# Tuning a minibinder against a PWI domain

The target is a PWI domain-containing protein from leotiomyceta fungi, possibly just one domain of it: MAANVDAKLLKQTKFPPEFNTKVDMNKVNIEVMKKWIAGKISDILGNEDDVVIELCFNLLEGSRFPNIKHLQIQLTGFLDKDTPKFCKDLWSLCISAQSNPQGVPKELLEAKKLELMQEKVAIISAGLFEEYLY

The starting design is an 83-residue minibinder: SSELSRLFDEVLDLFERLDRRGMFPSEELRRFFARWARRIRRMRRRLRRGLLDEEERRKVRRIAKRLKRFLERIERRVEEAEQ

The predicted pose of the binder on its target:
């Protein structure tokens, strides 16, 4: 019964061509992706919705090679009209991530570099202040 | 308090109905809602024992309402496909 519904929806849904690209989640920094997912779903829903966020984490982590088409179909009941764009953006980031040795999508890499630079500046500034304080 | 308890019961009844009828689109999704059903049973027990403060009651109410909406959408989607 439920399998027939998914098969019908898969046939009726037009997916972006990049959904045919395989992603190896072992090459993706999952913690970076989880942060992006939680932020994006919170933006879409207007609140931090633990249920939808956990659902997305489970669907993405449930396989080494996730099926993004099935993931989109399963999320549609929860993100409604925002689901196709969310899934397209998610998959594009995953594809980018697996091409990067760090597993971080290039689109998010500048934000990560800035975070690390700010951390280094704070440590250096604290050290300089201690040197001046006799 | 009795409204939140009834909401928990509604979520659990709906999950059990969908599970019995095999209406979940995948085993992964069924397991996801089964985990939440267990959490709801724990929240219901804590509510009955007076162990939830007002902030906790508000949080679990939002969770239960979201779960109910998701389970109802699954049921409607399957019923519409079957006509």
């Amino acid at each position: 019964m439920a399998a027939n519904v998914d098969a019908k929806l898969l046939k009726q849904t037009k997916f972006p061509p990049e959904f045919n690209t395989k992603v190896d989640m072992n090459k993706v920094n999952i913690e970076v992706m989880k942060k992006w997912i939680a932020g994006k779903i919170s933006d879409i829903l207007g609140n931090e919705d633990d249920v939808v966020i956990e659902l997305c984490f489970n669907l993405l982590e449930g396989s080494r090679f996730p099926n993004i088409k099935h993931l989109q179909i399963q999320l549609t009941g929860f993100l409604d009209k925002d689901t196709p764009k969310f899934c397209k953006d998610l998959w594009s980031l995953c594809i980018s991530a697996q091409s990067n040795p760090q597993g971080v999508p290039k689109e998010l890499l500048e934000a990560k570099k800035l975070e690390l630079m700010q951390e280094k500046v704070a440590i250096i500034s604290a050290g300089l202040f201690e040197e001046y304080l006799y | 308090s009795s409204e939140l308890s009834r909401l928990f019961d509604e979520v659990l009844d709906l999950f059990e109905r969908l599970d019995r009828r095999g209406m979940f689109p995948s085993e992964e999704l069924r397991r996801f809602f089964a985990r939440w059903a267990r959490r709801i049973r724990r929240m219901r027990r804590r509510l009955r024992r007076g162990l939830l403060d007002e902030e906790e009651r508000r949080k679990v109410r939002r969770i239960a309402k979201r779960l109910k909406r998701f389970l109802e959408r699954i049921e409607r989607r399957v019923e519409e496909a079957e006509q």

The binder meets the target with its second and third helices. They cover a hydrophobic patch formed by target Val51, Val52, Leu55 and Phe78, bordered by the acidic Asp49, Asp50, Glu54 and Asp80. The end of helix 3 reaches Met1, Val5 and Leu9 at the target's N-terminus.

The structures, and the effect of every mutation, are computed predictions rather than measurements. Each variant is made from, and compared with, the best design so far, called the template. Mutations are always in the binder.

## 1. Arg73Tyr

Binder Arg73, in helix 3, rests against target Gly77, hydrogen-bonds to its backbone and forms a salt bridge with target Asp80. Replacing it with tyrosine is predicted to boost binding greatly, and this variant becomes the template.

Tyr73 stays against Gly77 without either polar interaction, while binder Arg66 gains contact with target Val52. Glycine leaves the backbone exposed, and a flat ring may cover that surface better than a flexible, charged chain.

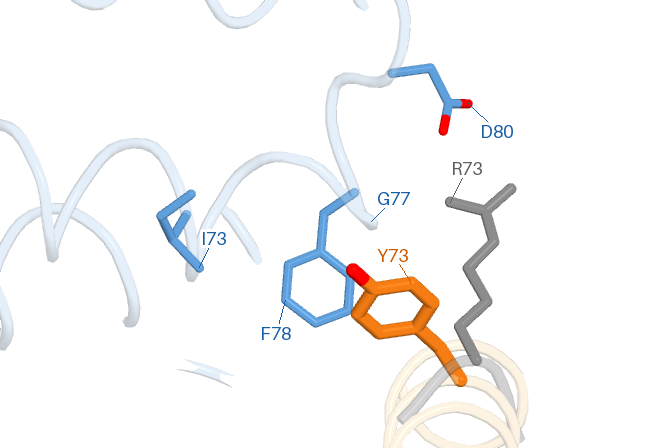
Arg73Tyr, with the old side chain in gray, the new one in orange, and target Ile73, Gly77, Phe78 and Asp80 in blue. Throughout, dashed lines are the polar contacts of just the one model drawn; only those that persist from model to model count as bonds in the text.

## 2. Ile63Val and Arg66Lys

In helix 3, Ile63 touches target Val51, while Arg66 lies across target Asp49, Val51 and Val52 and pairs with the aspartate's charge. With valine and lysine in their places, predicted binding is weaker, so the template stays.

Val63 still reaches Val51, but Lys66 keeps only the salt bridge. Losing arginine's broad contact is a plausible cause, although the two mutations are not separated.

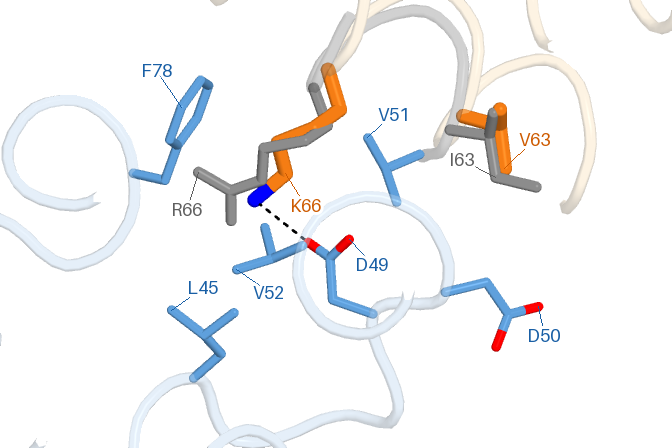
Ile63Val and Arg66Lys beside target Asp49, Val51, Val52 and their neighbors.

## 3. Phe70Tyr and Arg77Leu

The template's Phe70 sits against target Phe78, and its Arg77 against target Val5 and Leu9. Changing these helix 3 residues to tyrosine and leucine leaves predicted binding about the same, and neither is kept.

Tyr70 adds contact with target Gly77 and a hydrogen bond to the backbone of target Gln74. Leu77 holds Val5 but misses Leu9, and binder Glu82 leaves target Met1. Gains and losses may cancel, or each may matter little.

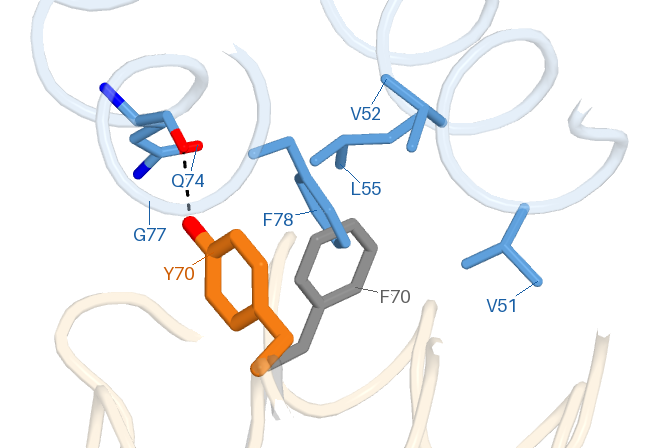
Phe70Tyr among target Leu55, Gln74, Gly77 and Phe78.

## 4. Pro25Ala and Phe70Thr

Pro25, in a binder loop, touches target Ala2 and becomes alanine, while Phe70, next to target Phe78, becomes threonine. The variant scores about level with the template and is set aside.

Both smaller residues keep those contacts, suggesting that position 70 can do without a ring in this setting.

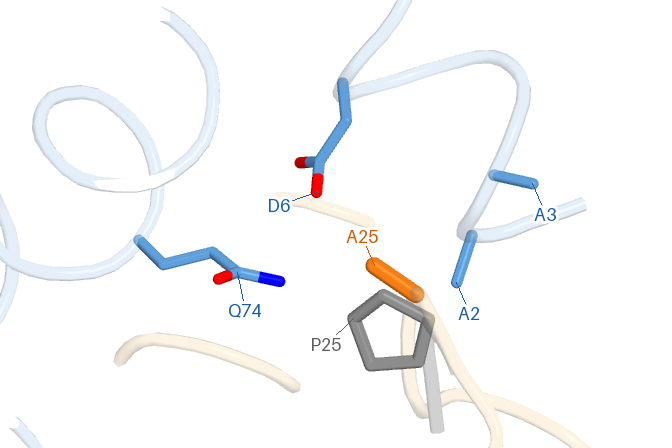
Pro25Ala near target Ala2, Ala3, Asp6 and Gln74.

## 5. Phe24Trp and Arg39Asn

The binder's loop residue Phe24 only grazes target Ala2, whereas Arg39 in helix 2 forms a salt bridge with target Glu54. Substituting tryptophan and asparagine is expected to hurt binding, and the pair is dropped.

Trp24 remains at the fringe, and Asn39 makes no lasting contact. Binder Trp36, Tyr73 and Arg77 gain hydrogen bonds to the target, while binder Glu82 loses target Met1. The missing salt bridge may outweigh the new bonds.

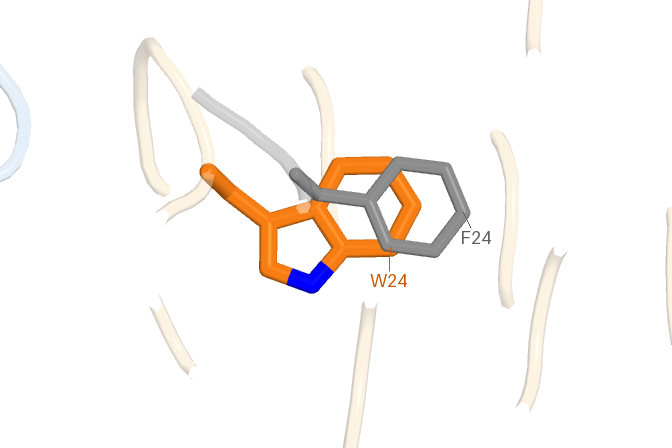
Phe24Trp, with no target residue near enough to draw.

## 6. Arg31Glu

Arg31, in helix 2, has no consistent partner on the target. Reversing its charge with glutamate makes no appreciable difference to predicted binding, and the template is retained.

Glu31 does not engage the target either, which probably explains why an extra negative charge is tolerated despite the acidic site.

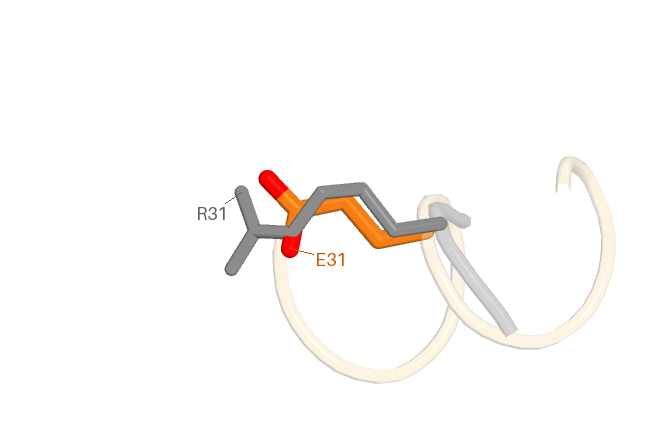
Arg31Glu, with no target residue within drawing distance.

## 7. Lys59Glu

Lys59, in helix 3, forms a salt bridge with target Asp50. With glutamate here, the variant scores far below the template and is discarded.

Glu59 puts a negative charge close to Asp50, and binder Glu82 loses its contact with target Met1. Turning attraction into repulsion is the likely cause. Comparison with variant 6 suggests that where a charge sits matters more than the binder's net charge.

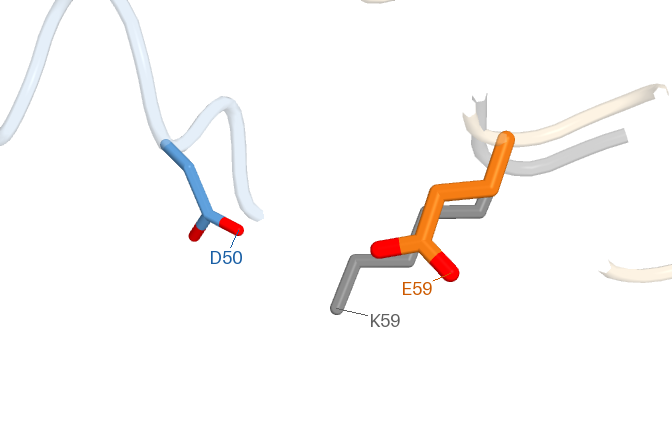
Lys59Glu beside target Asp50.

## 8. Phe24Leu and Arg39Ile

Leucine replaces Phe24, which skims target Ala2, and isoleucine replaces Arg39, a charge partner of target Glu54. Predicted binding is much weaker, so neither carries forward.

Leu24 hardly reaches the target, and Ile39 finds no stable partner. Binder Arg66 trades target Val51 and Val52 for Leu45, among other shifts. As in variant 5, binder Trp36 gains a hydrogen bond to Glu54, apparently too little to offset the losses.

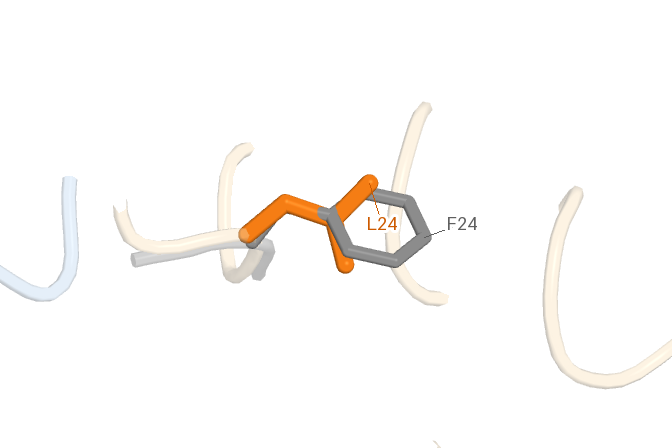
Phe24Leu, with no target residue close enough to appear.

## 9. Arg39His and Ala81Ser

Here Arg39, paired with target Glu54, becomes histidine, and Ala81, which meets target Val5 at the end of helix 3, becomes serine. Together they are predicted to diminish binding sharply, and the template stands.

His39 has no steady contact, and Ser81 only brushes Val5. All three variants that remove Arg39 lose ground, which points to a need for its length and charge, though each carries a second mutation.

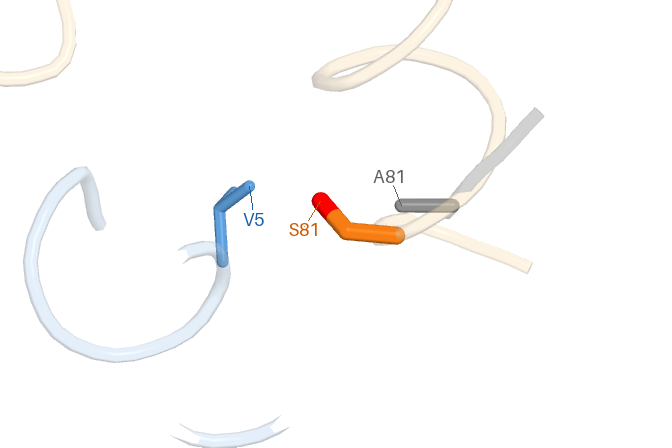
Ala81Ser next to target Val5.

## 10. Trp36Lys and Lys59Tyr

Trp36, in helix 2, spreads over target Asp50, Val51 and Glu54, and binder Lys59 pairs with Asp50. Putting lysine at 36 and tyrosine at 59 is expected to hurt binding badly, and both are rejected.

Lys36 forms a salt bridge with Glu54, but binder Arg35 and Arg39 lose theirs, and the tryptophan's packing is gone. Tyr59 offers Asp50 a hydrogen bond instead of an opposite charge. The new lysine seems to displace existing partners rather than add to them, although either mutation could account for the drop.

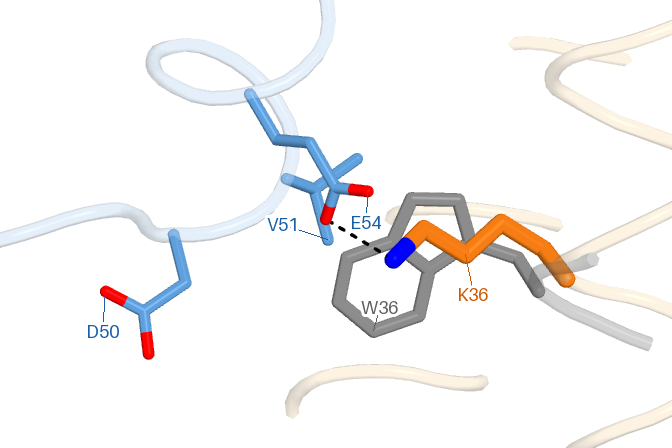
Trp36Lys with target Asp50, Val51 and Glu54.

## 11. Phe70Tyr

Phe70, which contacts target Phe78, now changes to tyrosine on its own. Predicted binding is essentially unchanged, and the template keeps phenylalanine.

Tyr70 touches target Leu55, Gln74, Gly77 and Phe78 and hydrogen-bonds to Gln74, while binder Glu82 parts from target Met1. The added contacts bring no evident benefit, perhaps because the new hydrogen bonds merely replace ones to water.

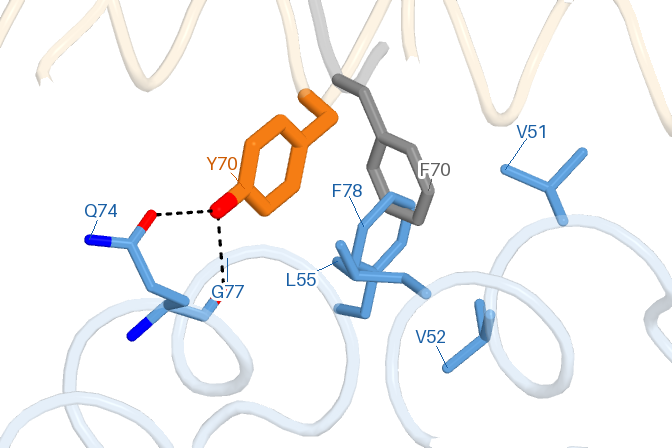
Phe70Tyr with target Val51, Val52, Leu55, Gln74, Gly77 and Phe78.

## 12. Phe32Leu and Phe70Leu

Phe32, in helix 2, nestles against target Val51, Glu54 and Leu55, and Phe70 against target Phe78. With leucine at both positions, the variant scores far below the template and goes no further.

The binder cannot be placed reliably on the target, so there are no new contacts to interpret. Since position 70 tolerates threonine and tyrosine, suspicion falls on the loss of Phe32, but this pair cannot prove it.

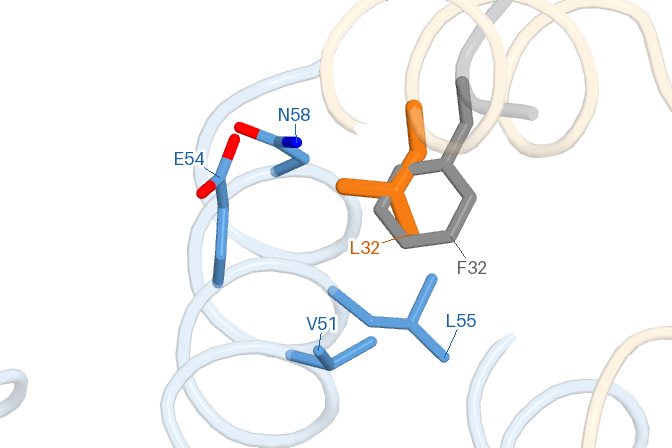
Phe32Leu with target Val51, Glu54, Leu55 and Asn58.

## 13. Tyr73Met and Arg77Ile

Binder Tyr73 covers target Gly77, and binder Arg77 lies along target Val5 and Leu9. Exchanging them for methionine and isoleucine makes predicted binding much weaker, leaving the template in place.

Met73 contacts target Phe78 instead of Gly77, Ile77 reaches only Val5, and binder Val78 picks up target Met1. Variant 3 also loses the Leu9 contact with little effect, so removing the ring from Gly77 is the likelier cause, though it is not isolated.

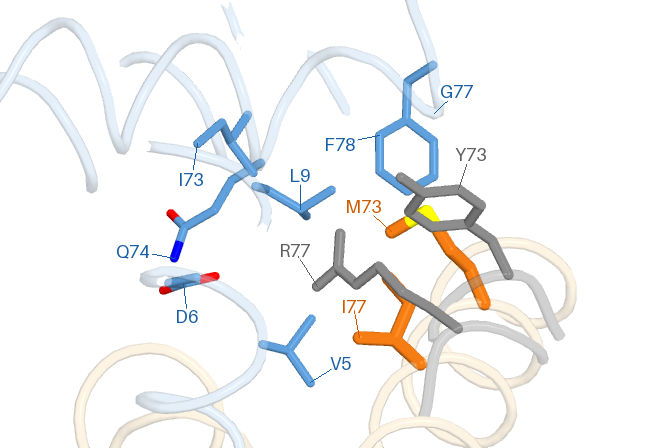
Tyr73Met and Arg77Ile near target Val5, Leu9, Gly77 and Phe78.

## 14. Phe32Tyr and Ala81Arg

Phe32, seated on target Val51, Glu54 and Leu55, gains a hydroxyl, while Ala81, beside target Val5, grows into arginine. The combination is predicted to diminish binding greatly and is not adopted.

Again the predicted arrangement is too uncertain to read. A hydroxyl may be unwelcome in the hydrophobic patch, or arginine may crowd Val5, but no contacts are available to decide.

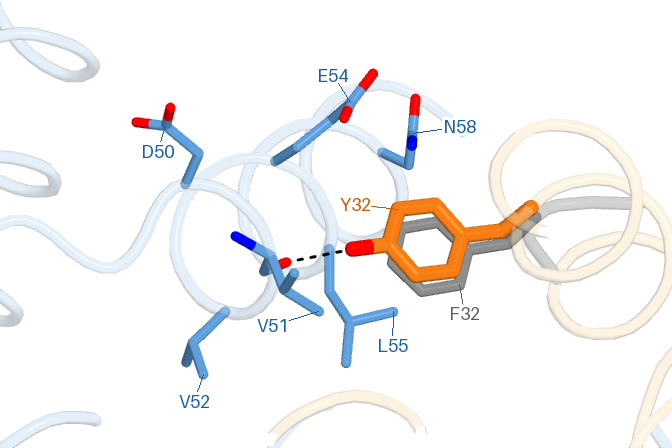
Phe32Tyr among target Val51, Glu54, Leu55 and nearby residues.

## 15. Pro25Tyr

Pro25, the loop residue touching target Ala2, becomes tyrosine. This is expected neither to help nor to hurt, and proline stays.

Tyr25 contacts target Val5 instead. With alanine also tolerated, this position appears to accept side chains of quite different sizes.

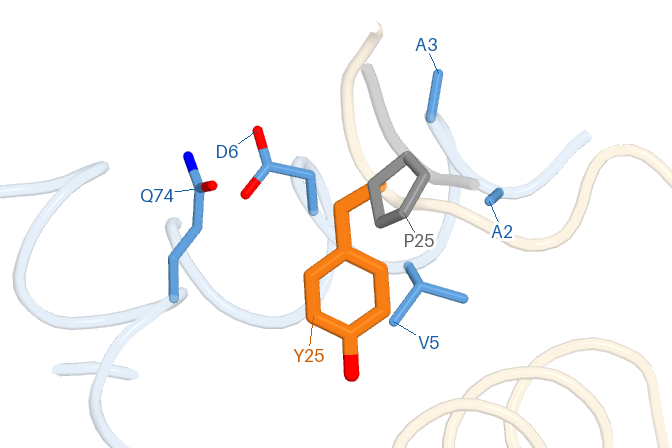
Pro25Tyr near target Ala2, Ala3, Val5 and Asp6.

## 16. Glu28Phe and Leu29Met

In helix 2, Glu28 makes only glancing contact with target Asn58, Leu59 and Gly62, as does Leu29 with target Leu55 and Gln74. With phenylalanine and methionine there, predicted binding is stronger, and this variant becomes the template.

Phe28 settles against Asn58 and Leu59, and Met29 against Leu55. The pair probably extends the hydrophobic interface along this target helix, although their separate contributions are unknown.

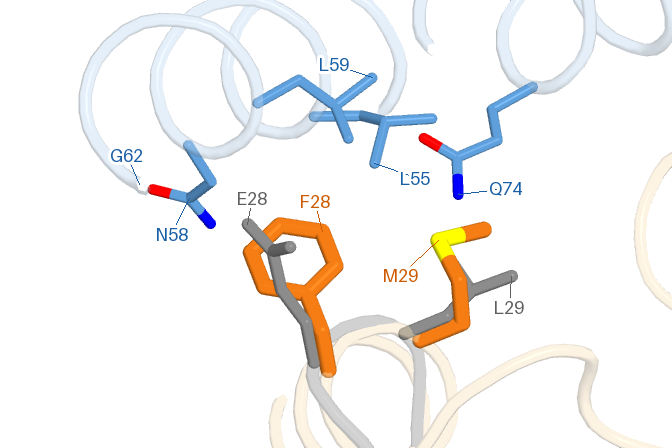
Glu28Phe and Leu29Met with target Leu55, Asn58, Leu59, Gly62 and Gln74.

## 17. Phe70Tyr and Ile74Gln

In the current template, Phe70 touches target Gly77 and Phe78, while its helix 3 neighbor Ile74 has no regular target contact. The variant with tyrosine and glutamine scores above the template and replaces it.

Tyr70 keeps the same partners, and binder Gln74 just grazes target Ala2, so the contacts do not explain the gain. Phe70Tyr alone is neutral in the earlier template, but the changed background means the glutamine cannot be given sole credit.

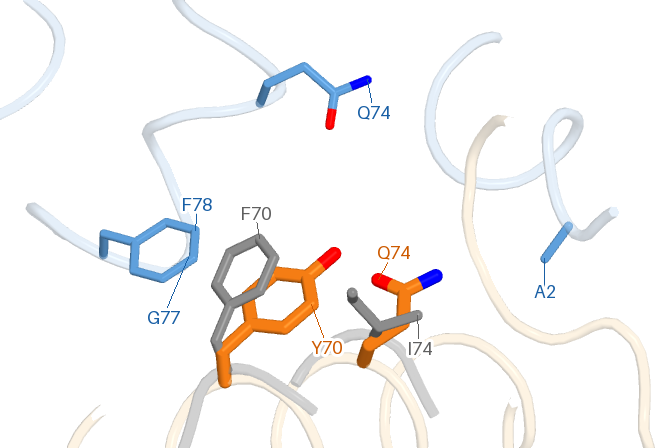
Phe70Tyr and Ile74Gln near target Ala2, Gln74, Gly77 and Phe78.

## The resulting design

The best design overall carries Glu28Phe, Leu29Met, Phe70Tyr, Arg73Tyr and Ile74Gln. Its predicted binding is much stronger than that of the starting design, and its interface is modelled with confidence.

Its sequence is: SSELSRLFDEVLDLFERLDRRGMFPSEFMRRFFARWARRIRRMRRRLRRGLLDEEERRKVRRIAKRLKRYLEYQERRVEEAEQ

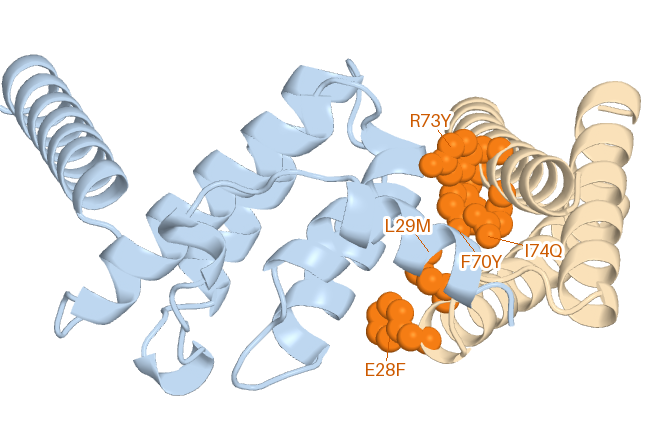
The final complex, with the target in pale blue, the binder in pale orange, and side chains that differ from the start as orange spheres.

## What this target wants

The predictions favor broad, largely aromatic coverage of the target's hydrophobic patch. Binder Phe32 and Trp36 cover target Val51 and Glu54, with binder Ile63 and Leu67 also against Val51, and binder Phe33 and Tyr70 against target Phe78. Tyrosine at binder position 73, over target Gly77, gives the only gain traced to a single mutation. Large hydrophobic residues at 28 and 29 are favored as a pair, reaching target Leu55, Asn58 and Leu59.

Around the patch, the predictions favor long, positive side chains facing the target's acids: binder Arg35 and Arg39 at Glu54, Lys59 at Asp50, and Arg66 at Asp49, where arginine also supplies packing. In the final model, binder Arg69 and Arg77 pair with target Asp80 and Asp6 as well. Binder positions 25, 31 and 70 appear more permissive.

The clearest thing to avoid is a negative charge at binder position 59. Replacing binder Phe32, Trp36, Arg39, Arg66 or Tyr73 is also disfavored, though that evidence comes from paired mutations. Extra hydrogen bonds are not, by themselves, a sign of stronger predicted binding, especially when packing or a salt bridge is lost alongside them.